Scientist: The surface this minibinder covers is a largely hydrophobic stretch of helices and neighbouring loops on a Mycobacteriaceae protein of the polyketide cyclase / dehydrase and lipid transport family.

The target sequence is: MRTTFEFDFVTTASPEQVIELMTDFSPNRPHRWPASSAKAFEVYRVGDTDADIREGQNFPKLWATWHYDWSAPNSVTLTIAESDHLEPGGFMSLTATPREGGSAVHAVWQQTSKSTRGLAAVIMMRLIGSRSLSAYYKKVYDGL

The starting binder is: MTRRERLRRFRRRFRMHERRAQRRLREIKRENGGKPDPPAVAGNYMEFVYNVLLDAIILLRSA

Predicted structure:
């Protein structure tokens, strides 16, 4: 099952800060992103405007290898290369637009399940993903 | 396992998930001065929804 949705949020973080935090692959990353699992975090490669990393999440429990690309201005895209529960080629993107006092951020989320656990996750995201991710990202970015 | 037995298991597991979510909500309130901490409450709700969805999918796929 494939689900696509978009969401927006406003943050006090600048467009540069939005991208910098999303692309910070230092050992501190799992502490900055509460949904991430520190036990499943591994950096394979970091380039100037792209990276390949393995990330897991605490809930739903799953892992993926991701290709990050932030070569476009004020934008980052994460694409699944491999996962236990999601199909390769699923992605999320963030685009930050400057505004007075910070940024307006537009996001797109598209994933396809490849397992029963993946199906449950994708259905949950279809039902509550827009509100949940919107609130999560805003809280993380506003706390900078 | 029969369809009736699978449905009985689903209902039992639903009650289990519900009890766990209620216990976790009480813990969240206790840890936050008697008031629900909004991010923790949201996370607890998401966990309940996910677990029920997973059990429902297993039930439907085993039919």
């Amino acid at each position: 099952m494939r689900t696509t949705f978009e969401f927006d949020f406003v943050t006090t973080a600048s467009p540069e800060q939005v991208i910098e935090l999303m692309t910070d692959f230092s050992p501190n990353r799992p502490h900055r992103w509460p949904a991430s699992s520190a036990k499943a975090f591994e950096v394979y490669r970091v380039g100037d405007t792209d990276a390949d990393i393995r990330e897991g999440q605490n809930f739903p429990k799953l892992w993926a290898t991701w290709h990050y690309d932030w070569s476009a201005p004020n934008s980052v895209t994460l694409t699944i290369a491999e996962s236990d529960h999601l199909e390769p080629g699923g992605f999320m993107s963030l685009t930050a637009t400057p505004r007075e006092g910070g940024s307006a951020v537009h996001a797109v989320w598209q994933q396809t399940s490849k397992s029963t656990r993946g199906l449950a996750a994708v259905i949950m995201m279809r039902l509550i993903g827009s509100r949940s991710l919107s609130a999560y990202y805003k809280k993380v970015y506003d706390g900078l | 396992m029969t369809r009736r037995e699978r449905l009985r298991r689903f209902r039992r597991r639903f009650r289990m998930h519900e009890r766990r979510a209620q216990r976790r909500l009480r813990e969240i309130k206790r840890e936050n001065g008697g008031k629900p901490d909004p991010p923790a409450v949201a996370g607890n709700y998401m966990e309940f929804v996910y677990n029920v969805l997973l059990d429902a999918i297993i039930l439907l796929r085993s039919a």

How do the two meet?

Colleague: Every structure and binding outcome here is computed, not measured. The binder lays its second helix across that surface. Its Met46, Tyr50, Leu53, Leu54 and Ile57 form a nonpolar strip against the target's helical residues from Thr116 to Ser132, while its Pro39, Glu47 and Arg61 make contacts around the margins. This design is the baseline until a better one takes its place.

Scientist: The first design makes two replacements in that helix, M46I and L54H. What happens?

Colleague: Met46 rests on the target's Met124, Ile128 and Ser132, and Leu54 on its Thr116, Arg117 and Ala120. The pair is predicted to impair binding, and no reliable bound arrangement emerges. Either the branched isoleucine or the polar histidine could fit poorly, and this design cannot separate them.

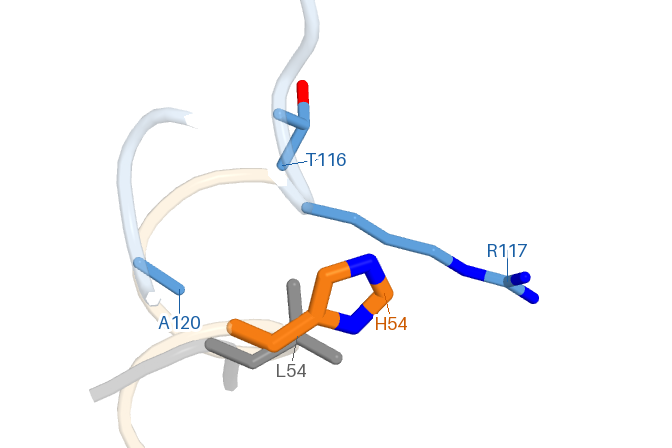
L54H beside target Thr116, Arg117 and Ala120, with the old side chain gray, the new one orange and target residues blue. Only one of the repeated predictions is pictured each time, with dashes for its possible hydrogen bonds; the text goes by what most predictions agree on, which may be fewer bonds.

Scientist: What about Y45D, in the same helix?

Colleague: The binder's Tyr45 has no consistent contact with the target in this baseline. The replacement is predicted to impair binding severely, leaving the binder's placement uncertain. The contacts do not explain why.

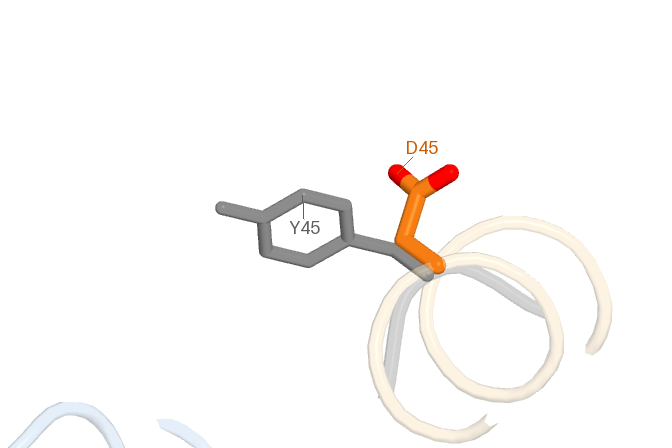
Y45D laid onto the baseline's pose, with no target residue near enough to draw.

Scientist: And L54H by itself?

Colleague: This removes the same leucine from the target's Thr116, Arg117 and Ala120, and it is predicted to impair binding. The complex is again poorly defined. Histidine is therefore enough to do harm without M46I, probably because a flat, polar ring cannot match leucine's fit against the small target Ala120.

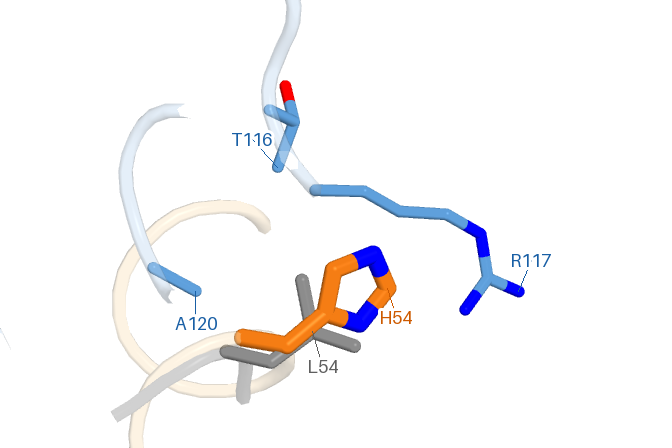
L54H with target Thr116, Arg117 and Ala120.

Scientist: How does Y50L fare?

Colleague: Tyr50 spans the target's loop residues Phe59 and Pro60 and its helical Ala120, Ala121 and Met124. Leucine here is predicted to impair binding greatly. There is no trustworthy complex to inspect, but a shorter side chain likely cannot bridge loop and helix as the aromatic ring does.

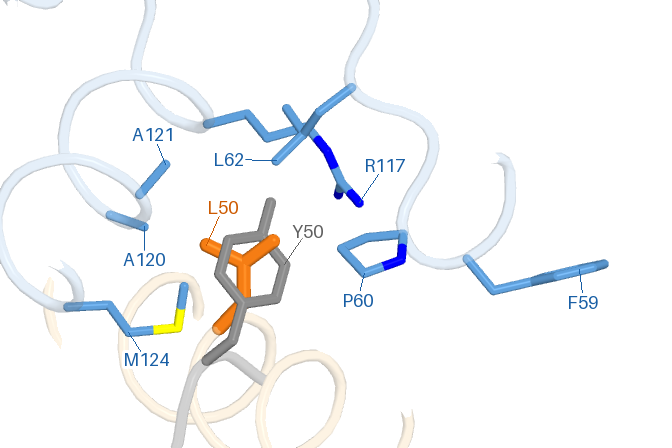
Y50L among target residues including Phe59, Pro60, Ala120, Ala121 and Met124.

Scientist: Further along the helix, what does I57F do?

Colleague: Ile57 lies against the target's Leu119, Ala120 and Ile123. Phenylalanine is predicted to impair binding, with no dependable placement for the binder. Both residues are hydrophobic, so the ring's bulk or shape is the likely difficulty.

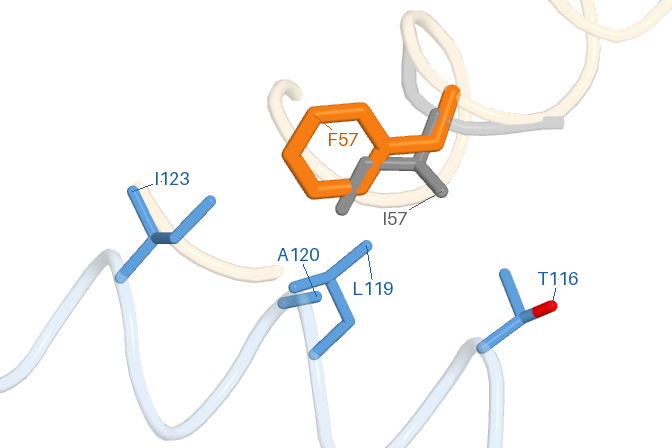
I57F beside target Thr116, Leu119, Ala120 and Ile123.

Scientist: The next design carries M46E.

Colleague: The methionine covers the target's Met124, Ile128 and Ser132. Glutamate is predicted to impair binding sharply, and the bound position becomes unclear. Its length is similar, but covering those greasy side chains with a carboxylate probably strips water from the charge without compensation.

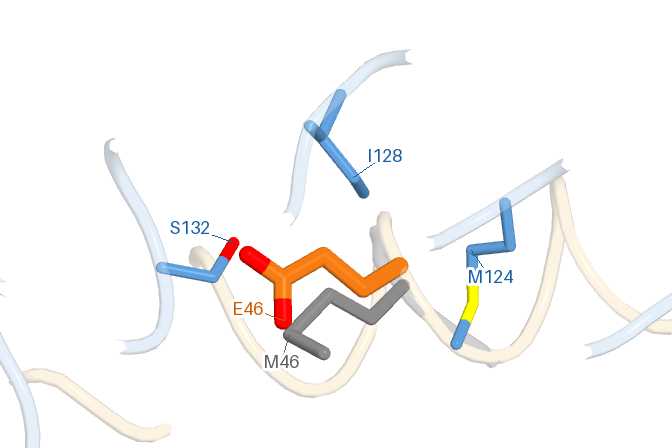
M46E laid onto the baseline's pose, near target Met124, Ile128 and Ser132.

Scientist: What comes of L54D?

Colleague: In place of the leucine that meets the target's Thr116, Arg117 and Ala120, aspartate is predicted to impair binding severely. No convincing complex results. The nearby arginine might seem to invite an acid, but the site appears to need nonpolar packing, which the carbon portions of arginine and threonine can support.

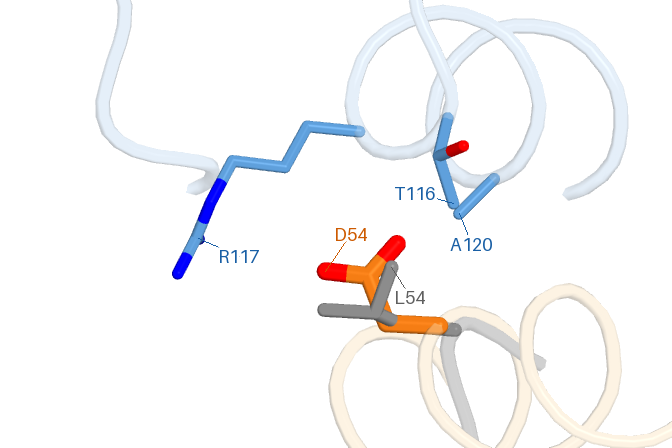
L54D laid onto the baseline's pose, beside target Thr116, Arg117 and Ala120.

Scientist: And I57V?

Colleague: Here the isoleucine against the target's Leu119, Ala120 and Ile123 loses one carbon. Predicted binding is about the same, so the baseline stays. Val57 keeps the first two contacts but not the third, and the binder's Met46 loses its contact with target Met124. Valine seems to preserve enough of the branched, nonpolar shape in this setting.

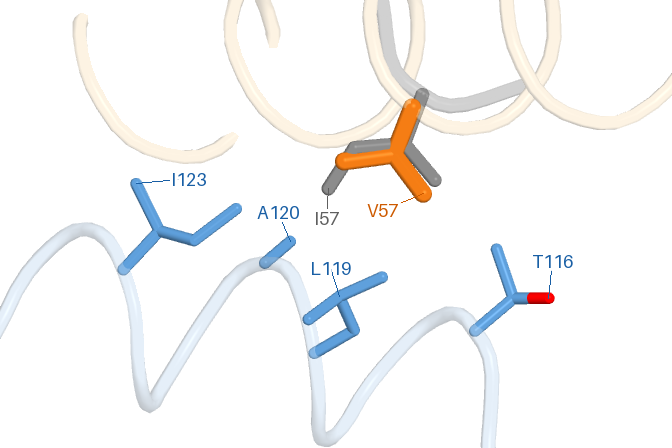
I57V with target Thr116, Leu119, Ala120 and Ile123.

Scientist: What happens when E47M and R61L come together?

Colleague: Glu47 leans on the target's Phe59, and Arg61, near the helix's end, hydrogen-bonds to the target's Thr116. The combination is predicted to impair binding greatly, and the binder finds no clear position. Leucine's side chain cannot make that hydrogen bond, which may contribute, but neither replacement is isolated.

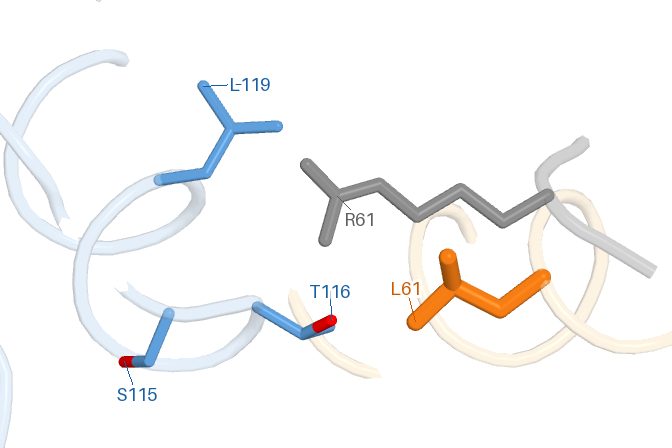
R61L laid onto the baseline's pose, near target Ser115, Thr116 and Leu119.

Scientist: How about E47D with I57F?

Colleague: Glu47 touches the target's Phe59, and Ile57 its Leu119, Ala120 and Ile123. This design is predicted to impair binding severely and gives no reliable contacts. The loss exceeds that from I57F alone, suggesting that the shorter acid adds a cost in this particular combination.

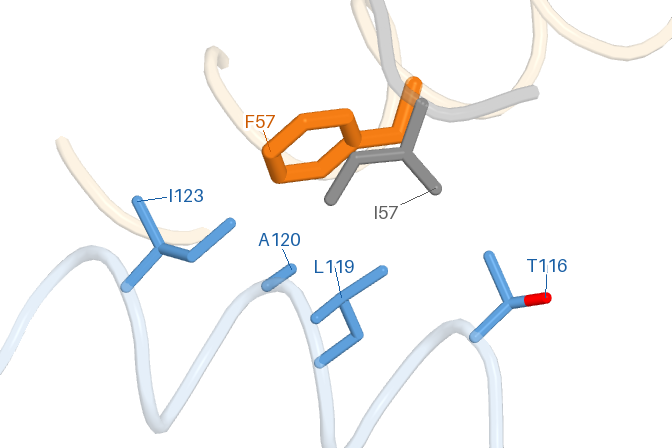
I57F from the paired design, beside target Thr116, Leu119, Ala120 and Ile123.

Scientist: What does Y50M give?

Colleague: The tyrosine sits between the target's Phe59 and Pro60 and its Ala120, Ala121 and Met124. Methionine is predicted to impair binding, though less drastically than leucine. The complex remains uncertain. A longer, flexible chain may fill part of the space, but neither substitute offers the ring's broad face.

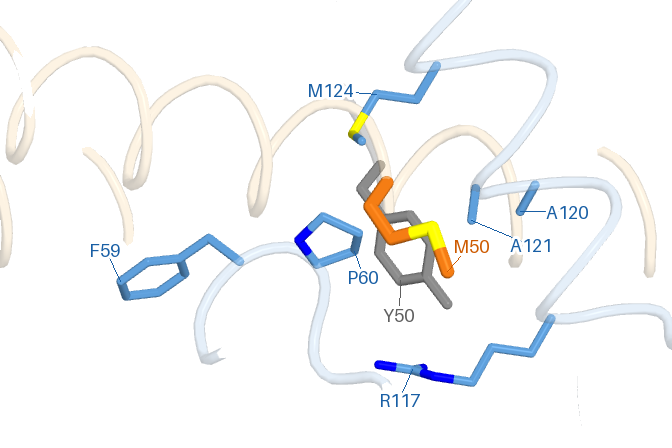
Y50M among target Phe59, Pro60, Arg117, Ala120, Ala121 and Met124.

Scientist: And G43L, earlier in the same helix?

Colleague: The binder's Gly43 has no side chain and makes no lasting contact with the target. Leucine is predicted to improve binding greatly, and this design becomes the baseline. Leu43 reaches the target's loop residues Pro34 and Ala35 and its helical Tyr136. It probably fills a vacant hydrophobic space, extending the nonpolar strip. Leucine also favors a helix more than glycine does, which may help.

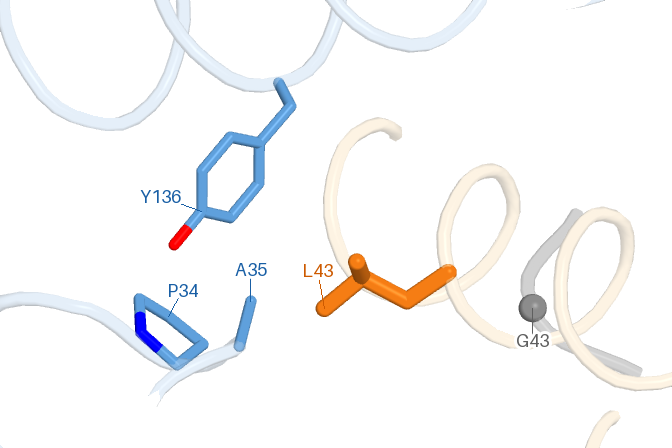
G43L with target Pro34, Ala35 and Tyr136.

Scientist: With Leu43 in place, what does L54M do?

Colleague: Leu54 still contacts the target's Thr116, Arg117 and Ala120. The replacement is predicted to impair binding sharply. Met54 retains the threonine and alanine contacts but loses the arginine. Being hydrophobic is apparently not enough here, and leucine's branched shape seems to matter too.

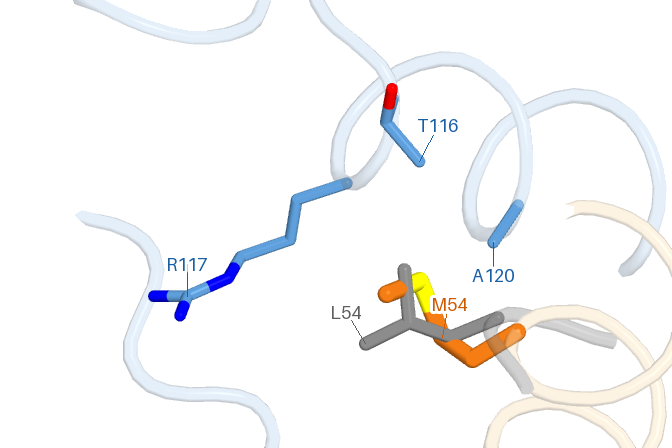
L54M beside target Thr116, Arg117 and Ala120.

Scientist: What about R61D?

Colleague: Arg61 supplies the hydrogen bond to the target's Thr116. Aspartate is predicted to impair binding. Asp61 has no persistent partner on the target, plausibly because it is too short to reach and cannot donate a hydrogen bond as arginine does.

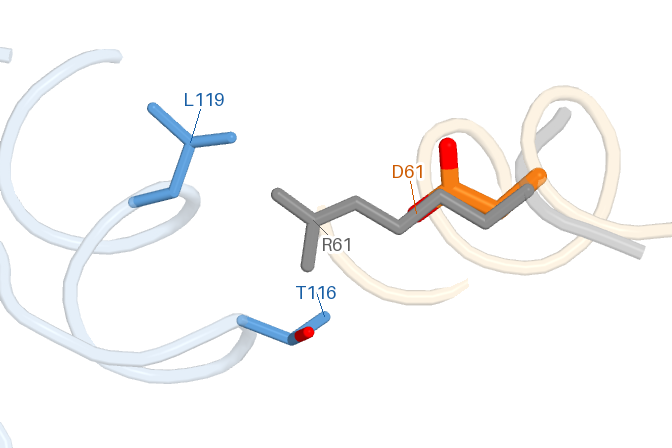
R61D near target Thr116 and Leu119.

Scientist: The next design combines Y45D and L59M.

Colleague: In this baseline Tyr45 rests on the target's Ile128, while Leu59, also in the binder's second helix, has no regular target contact. Together the replacements are predicted to improve binding, and both join the baseline. Asp45 only grazes target Ile128, Met59 stays off the interface, and the binder's Met46 gains a contact with target Met125. Neither replacement can take the credit alone. Since Y45D is so damaging in the starting design, its effect appears to depend on context, perhaps on Leu43 or Met59.

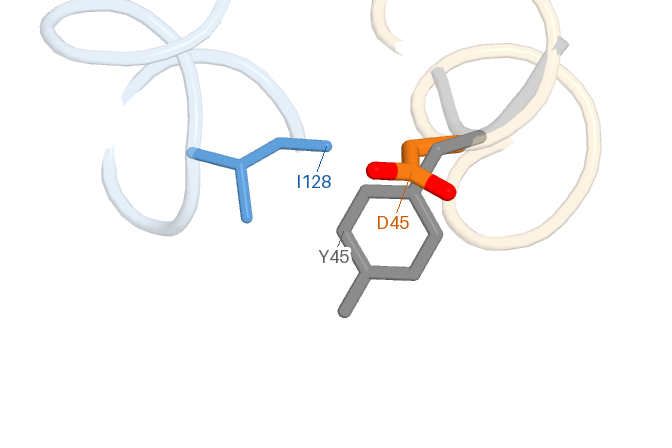
Y45D beside target Ile128.

Scientist: From there, how do D45H and I57V fare?

Colleague: Asp45 brushes the target's Ile128, and Ile57 now sits on its Thr116, Leu119 and Ala120. The pair is predicted to impair binding greatly. His45 makes no stable contact, and Val57 only skims the target's Thr116, Leu119 and Ile123. The binder's Ala42, Met46 and Leu53 also lose contacts with target Ser132, Met125 and Ala120, respectively, suggesting a loosening along the helix. I57V is neutral in the starting design, so the cause could be histidine, the changed baseline or the combination.

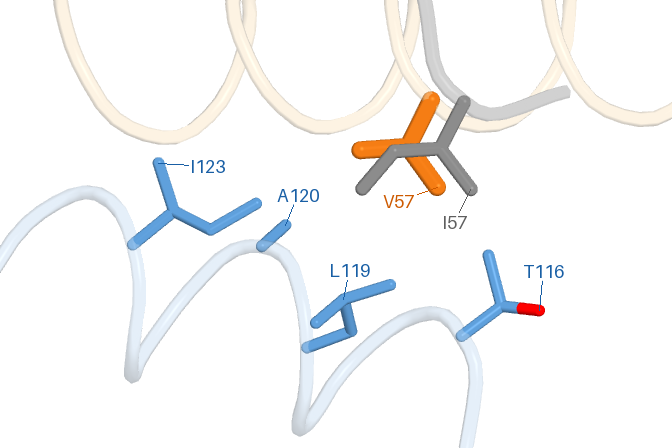
I57V from the paired design, with target Thr116, Leu119, Ala120 and Ile123.

Scientist: What does P39A do?

Colleague: Pro39, near the beginning of the second helix, touches the target's Tyr136 and Lys139. Alanine is predicted to improve binding and is carried into the baseline. Ala39 keeps both contacts, and the binder's Asp37 and Pro38 now meet target Lys139 too, although its Met46 loses target Met125. Removing a rigid proline may let this end of the helix settle closer to the lysine.

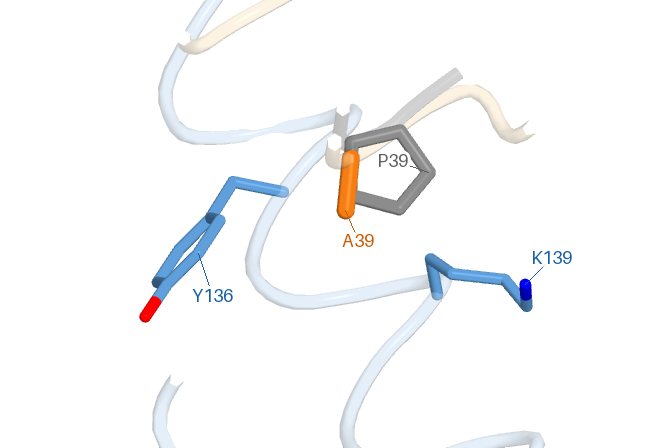
P39A beside target Tyr136 and Lys139.

Scientist: And E31R together with L54E?

Colleague: Glu31, in the binder's first helix, has no sustained target contact, while Leu54 lies on the target's Thr116, Arg117 and Ala120. This design is predicted to impair binding severely, with no well-defined complex. Glu54 is the likelier cause, given how histidine, aspartate and methionine fare there, but a contribution from E31R cannot be excluded.

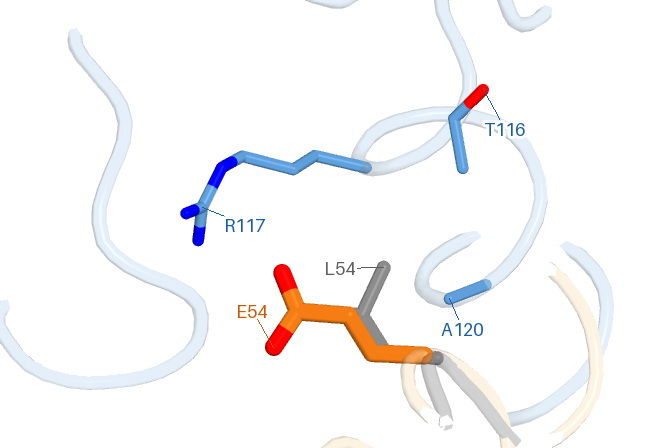
L54E laid onto the baseline's pose, near target Thr116, Arg117 and Ala120.

Scientist: What about E47D on its own?

Colleague: Glu47 lies against the target's Phe59. Shortening it is predicted to leave binding essentially unchanged, and the baseline keeps glutamate. Asp47 still reaches the same ring, so either acid seems adequate in this setting.

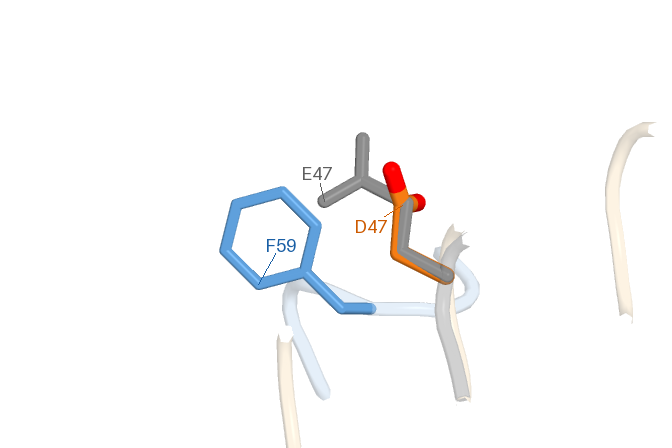
E47D beside target Phe59.

Scientist: Which design comes out best overall?

Colleague: The one carrying P39A, G43L, Y45D and L59M, which is predicted to bind far better than the start and has a confidently modelled interface.

Its sequence is: MTRRERLRRFRRRFRMHERRAQRRLREIKRENGGKPDPAAVALNDMEFVYNVLLDAIIMLRSA

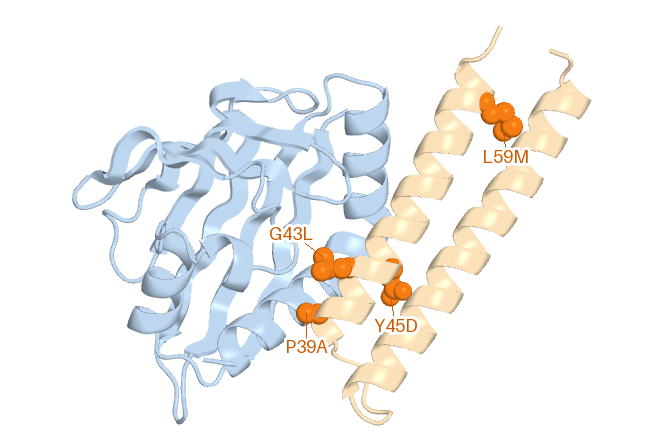
The whole final complex, with the target pale blue, the binder pale orange and side chains that differ from the start as orange spheres.

Scientist: So what does this target want from a binder?

Colleague: The predictions favor a helix with a long, closely fitted nonpolar face. The largest gain comes from leucine at binder position 43, against the target's Pro34, Ala35 and Tyr136. The face continues with methionine at 46 over target Met124 and Ile128, and the aromatic tyrosine at 50 between target Pro60 and Ala120. Leucine at 54 and a compact, branched residue at 57, preferably isoleucine, gather around that same alanine. The binder's Ala42, Val49 and Leu53 add packing, though no replacement tests them.

At the ends, the predictions favor polar links: the binder's Arg61 hydrogen-bonding to target Thr116, and alanine at 39 with the nearby loop residue Asp37 forming a salt bridge to target Lys139. Binder position 47 accepts either acid in the best design, while Asp45 and Met59 are supported only as a pair alongside Leu43. The predictions argue against acids at 46, 54 or 61, leucine or methionine at 50, a bulky ring at 57, and even so mild a replacement as methionine at 54.